A tryptophan sits in a helix at the binding site of this target, an IS30 family transposase from Candidatus Microthrix sp., with valines and charged side chains nearby. The starting binder was a 71-residue minibinder. Every structure and outcome here is a computer prediction, and none was measured in a laboratory.

Target sequence, possibly one domain of the protein: MSAIGHWEGELIIGARNQSAALTLVERSSGLQLAYQLPNDYQADRVIEVLVRWLQDTPAEMCQSLTWDRGTEMAHWEVLANGWGLPVFFCDPHAPWQRPKNENSNRQLRFWFPKGTDLRDYSQADYDHACGVLNAQPRRQYGLQSAGERYAGALACADR

Starting binder: MVTLVAGSIALYDGDEVTGYLFFMSVASSSLPNLSPEDRAIIRETNRKNRFKTAEEAKAHFESLGFEVEER

The predicted pose of the binder on its target:
Amino acid sequence: MSAIGHWEGELIIGARNQSAALTLVERSSGLQLAYQLPNDYQADRVIEVLVRWLQDTPAEMCQSLTWDRGTEMAHWEVLANGWGLPVFFCDPHAPWQRPKNENSNRQLRFWFPKGTDLRDYSQADYDHACGVLNAQPRRQYGLQSAGERYAGALACADR
Amino acid sequence: MVTLVAGSIALYDGDEVTGYLFFMSVASSSLPNLSPEDRAIIRETNRKNRFKTAEEAKAHFESLGFEVEER
């Protein structure tokens, strides 16, 4: 199993740049998470979601976070200095740094199309969409799903 | 001795700040020599706890043997 606990993160943006959802993909498994940002996507909102994610995520799965550049990550030092999570920022001309995030975000757009207001979807809606995506058997992984790969990797890392 | 600095983030319900989560960050002076063991303890303590005041967080980290910088 590849190194676990390395996440790719970014915001997907809704209609007229008025809303966003926060997306995270675990690189080794392909596990997709998405979080509602109900009012705005400024740095204070983004850091709250990321801290809650860290609190809900086993420490073995918290090895790094790679993020697209943006002012929404102005509070990144909270993650690094308080939670020991190294944060890396992508070069926008180096898409190979975040290949899993690009693929997963295309799949999420089927559920949350461009031109919609992402504040109109509940966290339960995001959880449902991610649950379906994470349960899909993947031919390149011997018909394992991302969810199965994530759970298996976590069980092995418990050692 | 590892020195920590108090921090906080706002917690929201819609537009309203409903409270704060308090935590400790590793002080810059301690980062170069921070052991992996101490880093893990600090991370796990922040991750597992829901400190509602800076005093609660400070007392907890001091009980684990860390020094908290006064500011």
């Amino acid at each position: 199993m590849s190194a676990i606990g390395h996440w790719e993160g970014e915001l997907i943006i809704g209609a007229r740049n008025q809303s966003a959802a926060l997306t995270l993909v675990e690189r080794s498994s392909g596990l997709q998470l998405a979080y509602q940002l109900p009012n705005d996507y400024q740095a204070d909102r983004v850091i709250e979601v990321l801290v809650r994610w860290l609190q809900d995520t086993p420490a073995e799965m918290c090895q790094s976070l790679t993020w697209d550049r943006g002012t929404e990550m102005a509070h990144w030092e909270v993650l690094a200095n308080g939670w020991g999570l190294p944060v890396f920022f992508c070069d926008p001309h180096a898409p190979w740094q975040r290949p899993k995030n690009e693929n997963s975000n295309r799949q999420l757009r089927f559920w949350f199309p461009k031109g919609t207001d992402l504040r109109d979807y509940s966290q339960a809606d995001y959880d449902h969409a991610c649950g379906v995506l994470n349960a899909q058997p993947r031919r390149q992984y011997g018909l394992q799903s991302a969810g199965e790969r994530y759970a298996g990797a976590l069980a092995c890392a418990d050692r | 001795m590892v020195t920590l600095v108090a921090g906080s983030i706002a917690l929201y319900d819609g537009d309203e700040v409903t409270g704060y989560l308090f935590f400790m960050s590793v002080a810059s002076s301690s980062l170069p020599n921070l052991s992996p063991e101490d880093r893990a303890i600090i991370r796990e303590t922040n991750r597992k706890n829901r400190f509602k005041t800076a005093e609660e967080a400070k007392a907890h980290f001091e009980s684990l043997g860390f020094e908290v910088e006064e500011r």

At the start, the binder's first strand laid I9, L11 and Y12 against the target helix bearing R45, E48 and V51. Its second strand and first helix met around the target's tryptophan, W83. Each round mutated the running best, initially this design.

Predicted binding after Y to D at position 12 was weaker. On the binder's first strand, Y12 had rested against the target's R45 and E48, with a backbone hydrogen bond to E48. The variant could not be placed with confidence. Aspartate removed the ring and brought a negative charge near E48, either of which may have hurt.

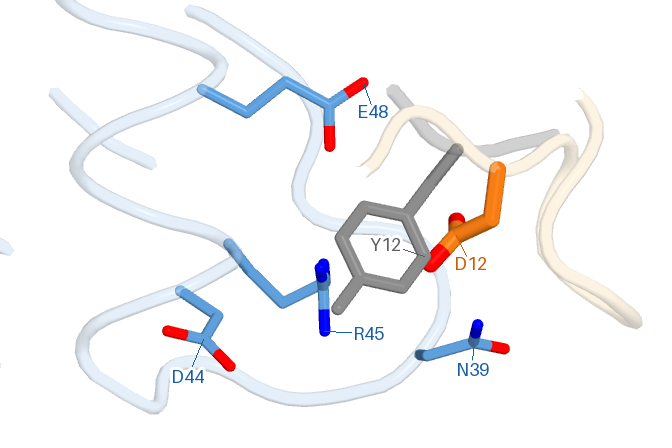
Y to D at position 12 near target N39, D44, R45 and E48, with the old side chain gray, the new one orange and target residues blue. In every panel, a dashed line is a polar contact in that particular model; the text follows the consensus of the predictions, so the two can differ.

The pairing of I to M at position 9 with L to I at position 21 impaired modelled binding. These binder strand residues had leaned on the target's V51 and W83, respectively, and no reliable complex emerged without them. Both replacements were hydrophobic, which suggested that shape mattered, although neither could be blamed individually.

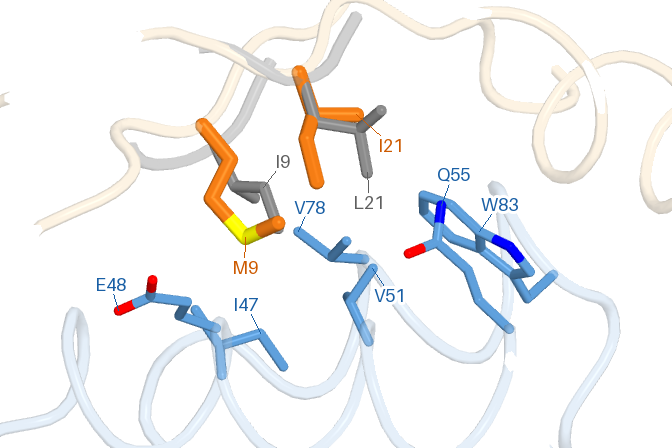
I to M at position 9 and L to I at position 21, with target I47, E48, V51, Q55, V78 and W83.

The variant with Y to H at position 12 outperformed the running best in predicted binding. Histidine kept tyrosine's contact with the target's R45 and the backbone hydrogen bond to E48, and added a side-chain hydrogen bond to E48. A small polar ring apparently suited this charged patch. The gain came even though binder D15 lost its salt bridge to R45 and backbone bond to N39, and binder R43 its bond to the backbone of C62. H12 was carried forward.

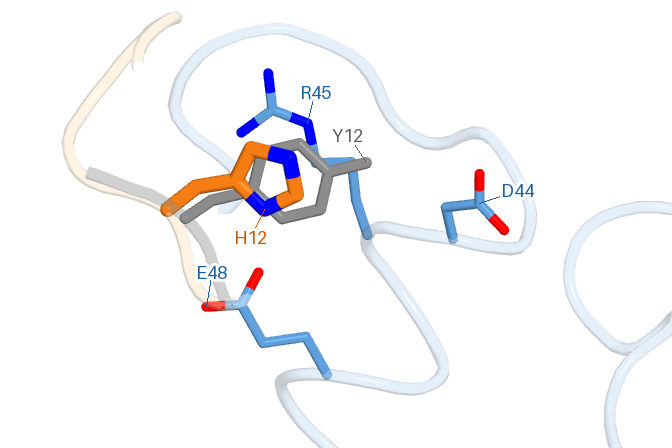
Y to H at position 12, with target D44, R45 and E48.

With I to E at position 42, binding dropped sharply, per the model. I42, in the binder's first helix, had only grazed the target's G82, yet the variant had no dependable placement. So faint a contact did not explain the loss; the new charge may have unsettled the binder's own packing.

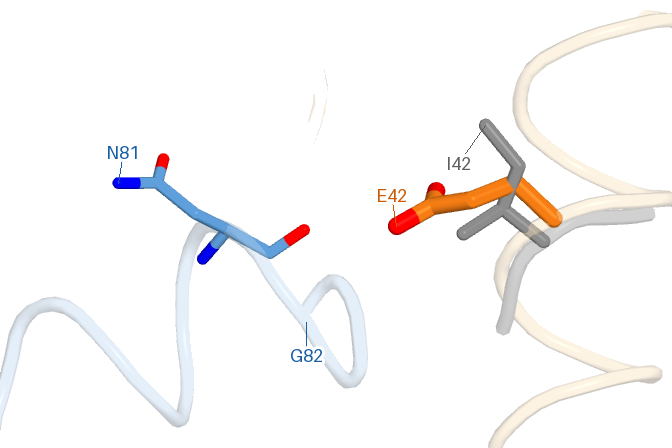
I to E at position 42, with target N81 and G82.

After L to V at position 21 and S to K at position 28, modelled binding moved upward. On the binder's second strand, leucine had contacted the target's W83, whereas the shorter valine also met V51 and Q55, perhaps by letting the strand settle closer. In the binder's loop, S28 had lacked a consistent partner, while lysine just reached the oppositely charged E77 of the target. Either could have helped, and both were kept.

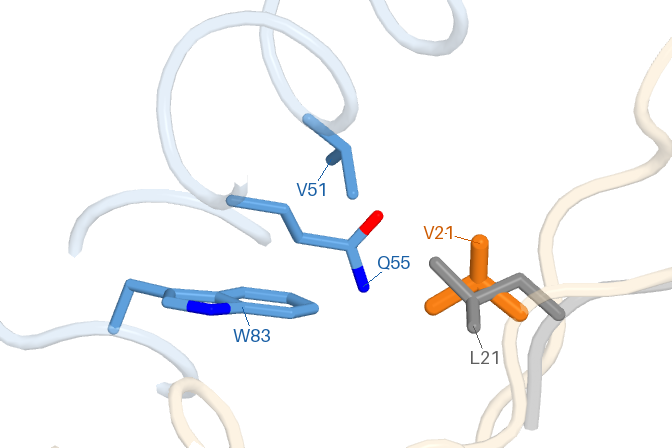
L to V at position 21, with target V51, Q55 and W83.

Predicted binding after V to L at position 26 and R to L at position 50 was much weaker. Binder V26 had shared a backbone hydrogen bond with the target's N81, and R50, in a binder loop, had lain against Q55. The pose became uncertain. Leucine can make the same backbone bond but favors strands less than valine, so a local distortion was one possibility, as was losing the arginine.

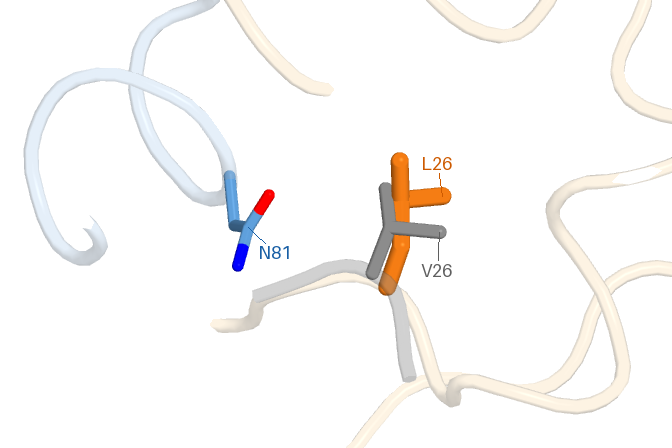
V to L at position 26, with target N81.

Combining H to E at position 12 with S to Q at position 25 badly impaired computed binding. Binder H12 had been hydrogen-bonded to the target's E48, and S25, on the second strand, had touched N81. No trustworthy arrangement was found. Repulsion between the new glutamate and E48 would fit the earlier aspartate result, though this round could not separate the mutations.

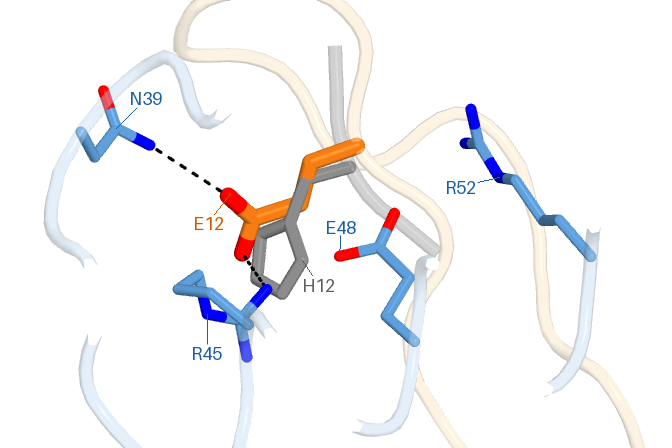
H to E at position 12, with target N39, R45, E48 and R52.

The variant with N to S at position 46 fell far short of the running best in predicted binding. From the binder's first helix, N46 had hydrogen-bonded to the backbone of the target's G82 while lying against W83. The serine variant had no convincing pose. Serine can also donate a hydrogen bond, but it was probably too short to do both jobs.

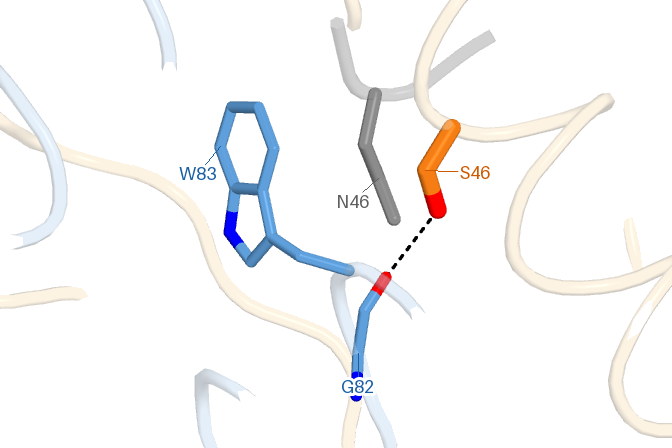
N to S at position 46, with target G82 and W83.

With I to A at position 9 and N to L at position 46, modelled binding fell steeply. Binder I9 had by now been nestled against the target's I47, E48 and V51, and alanine offered little to fill that space. Leucine approximated asparagine's size but could not bond to the backbone of G82. Either change might account for the uncertain placement that followed.

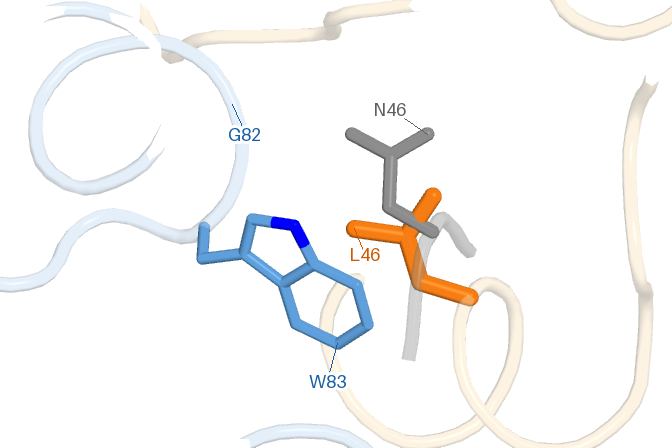
N to L at position 46, with target G82 and W83.

After A to D at position 10 and H to D at position 12, predicted binding moved far downward. Binder A10 had brushed the target's E48, while H12 had packed on and bonded to it. The variant could not be docked reliably. Placing two carboxylates on the first strand near that glutamate plausibly replaced attraction with repulsion.

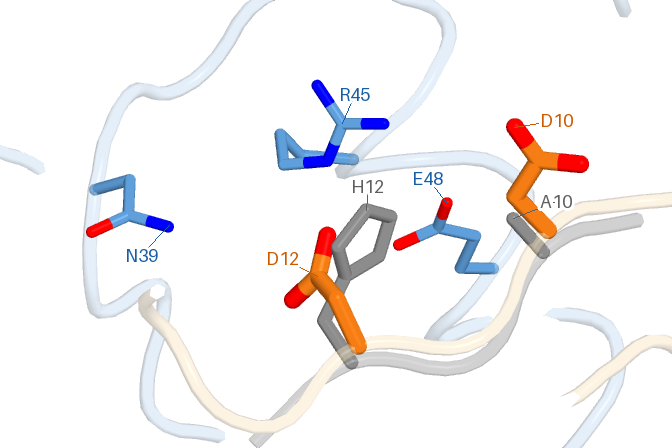
A to D at position 10 and H to D at position 12, with target N39, R45 and E48.

Computed binding after M to A at position 24 and S to Q at position 25 was stronger. On the binder's second strand, M24 had skimmed the target's N81 and G82, and alanine skimmed only G82. Glutamine extended beyond serine's contact with N81 to reach V78, and binder V26 now packed against N81 too. Longer reach, reduced bulk next door or both may have tightened the fit. Both mutations were retained, and glutamine's presence here cast further suspicion on E12 in its earlier pairing.

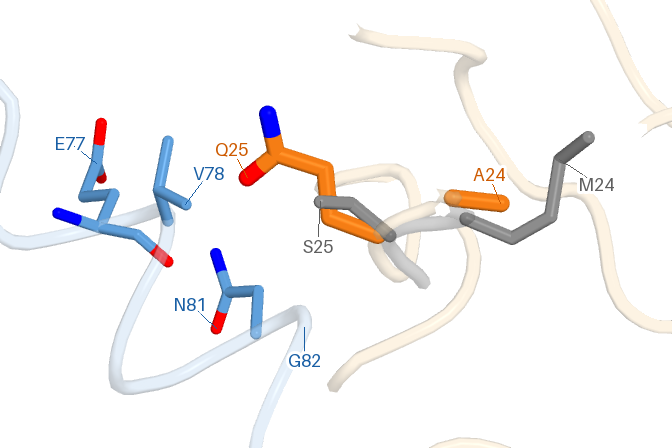
M to A at position 24 and S to Q at position 25, with target E77, V78, N81 and G82.

Together, F to Y at position 23 and N to E at position 46 severely impaired predicted binding. F23, on the binder's second strand, had covered the target's V78 and W83, and tyrosine added a hydroxyl to this greasy contact. Glutamate, unlike N46, had no side-chain donor for the backbone carbonyl of target G82. No reliable pose remained, and either could have been responsible.

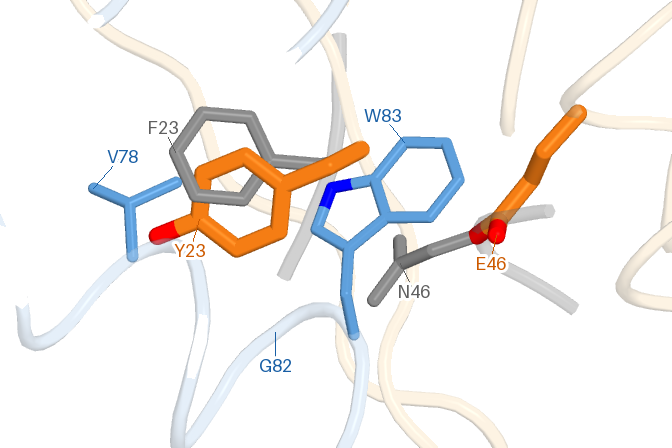
F to Y at position 23 and N to E at position 46, with target V78, G82 and W83.

The variant with F to Q at position 23 greatly underperformed the running best in modelled binding. A flexible polar side chain replaced the binder's ring against the target's V78 and W83, and the placement became doubtful. Because this mutation came alone, it was direct evidence for the phenylalanine's value, probably through its broad nonpolar face.

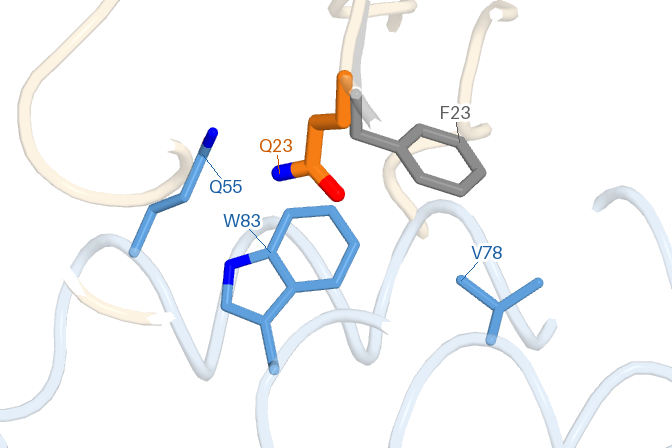
F to Q at position 23, with the variant laid onto the earlier design's pose beside target Q55, V78 and W83.

With T to V at position 18 and F to L at position 23, binding dropped heavily, per the model. T18, on the binder's second strand, had made no lasting contact with the target, making the loss of F23 against V78 and W83 the likelier reason that no clear pose formed. Leucine may have been too small to replace the ring, though an effect of V18 on the fold was not excluded.

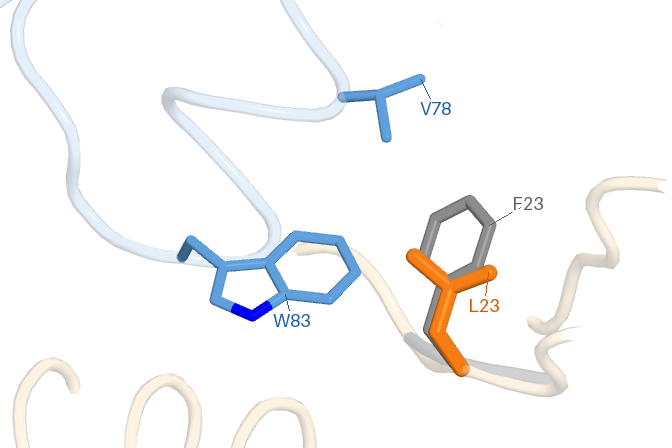
F to L at position 23, with target V78 and W83.

After I to F at position 9, predicted binding moved a long way downward. This variant still had a defined pose: phenylalanine kept isoleucine's contacts with the target's I47 and V51, gave up E48 and reached V78, while binder V21 picked up Q55. The contacts alone did not explain so large a loss. The ring may have fitted less well than a compact, branched side chain.

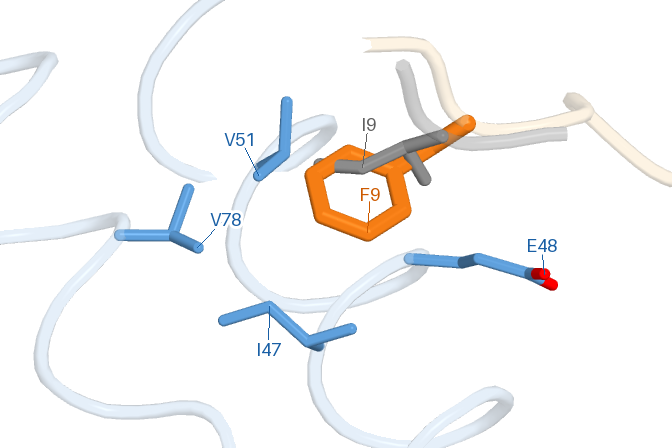
I to F at position 9, with target I47, E48, V51 and V78.

Modelled binding after N to F at position 46 was far weaker. An aromatic ring beside the target's W83 might seem attractive, but it added bulk and gave up the binder's hydrogen bond to G82, and no credible complex resulted. Taken with serine, this suggested that the position needed both asparagine's reach and its donor group.

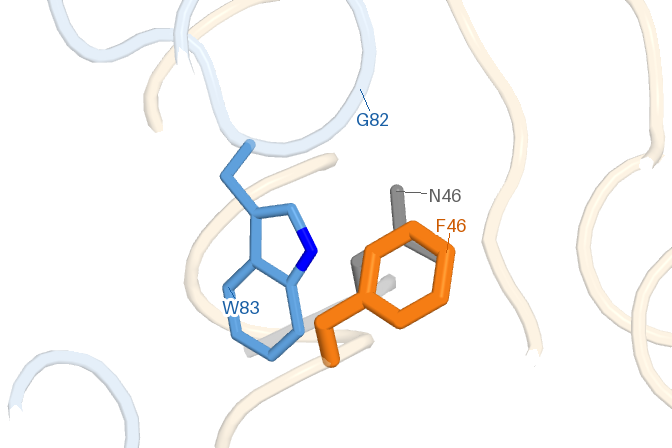
N to F at position 46, with target G82 and W83.

Making I to L at position 9 along with H to S at position 12 strongly impaired predicted binding. Of isoleucine's target partners, I47, E48 and V51, leucine kept only V51. Binder H12 had by then been packing on and hydrogen-bonding to both R45 and E48, whereas serine merely grazed E48 and R52. The first strand seemed to have loosened at both positions, in unknown proportions.

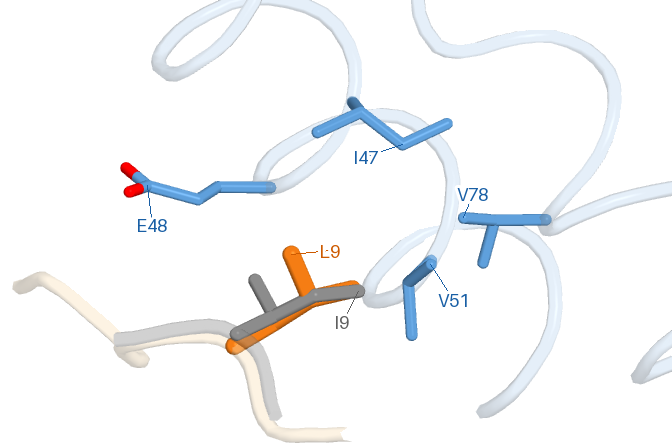
I to L at position 9, with target I47, E48, V51 and V78.

The variant with V to R at position 21 and R to S at position 50 roughly matched the running best in computed binding. R21 kept valine's contact with the target's W83 but exchanged V51 for Q55, which binder position 50 no longer reached. Binder R47 gained a backbone hydrogen bond to Q55 and D15 packed against N39, while I9 lost I47. Gains and losses may have cancelled, and the mutations were not kept.

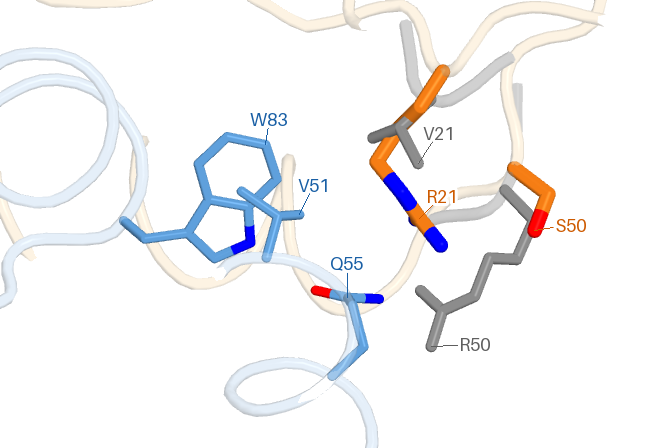
V to R at position 21 and R to S at position 50, with target V51, Q55 and W83.

The overall best design carried H12, V21, A24, Q25 and K28. Its predicted binding was far better than the starting design's, and its interface was modelled with confidence.

Final binder: MVTLVAGSIALHDGDEVTGYVFFAQVAKSSLPNLSPEDRAIIRETNRKNRFKTAEEAKAHFESLGFEVEER

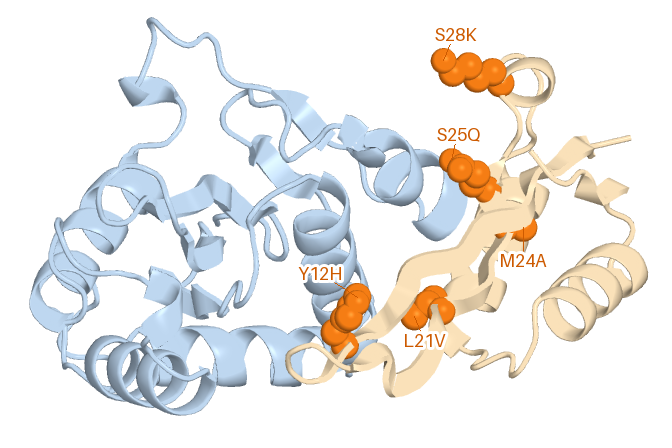
The whole final complex, with the target pale blue, the binder pale orange and side chains that differ from the start as orange spheres.

The predictions favored a binder that surrounded the target's W83. That meant phenylalanine at binder position 23, spanning V78 and W83, and asparagine at 46, bonding to the backbone of G82, with V21 and R43 also against the tryptophan. Along the target's R45 to V51 stretch, they favored isoleucine at 9 and histidine at 12, a polar ring able to engage both R45 and E48. Glutamine at 25 beside alanine at 24, the backbone bond from V26 to target N81, and a salt bridge from K28 to target E77 completed the favored arrangement, although their separate contributions were not isolated. Positions 21 and 50 tolerated a joint change.

The predictions argued against acidic residues at binder position 12, glutamate at 42, and every replacement tried at 9, 23 and 46, though many of those came paired with another mutation. At those three positions, the modelled target appeared to want a particular shape, and at 46 a hydrogen-bond donor as well.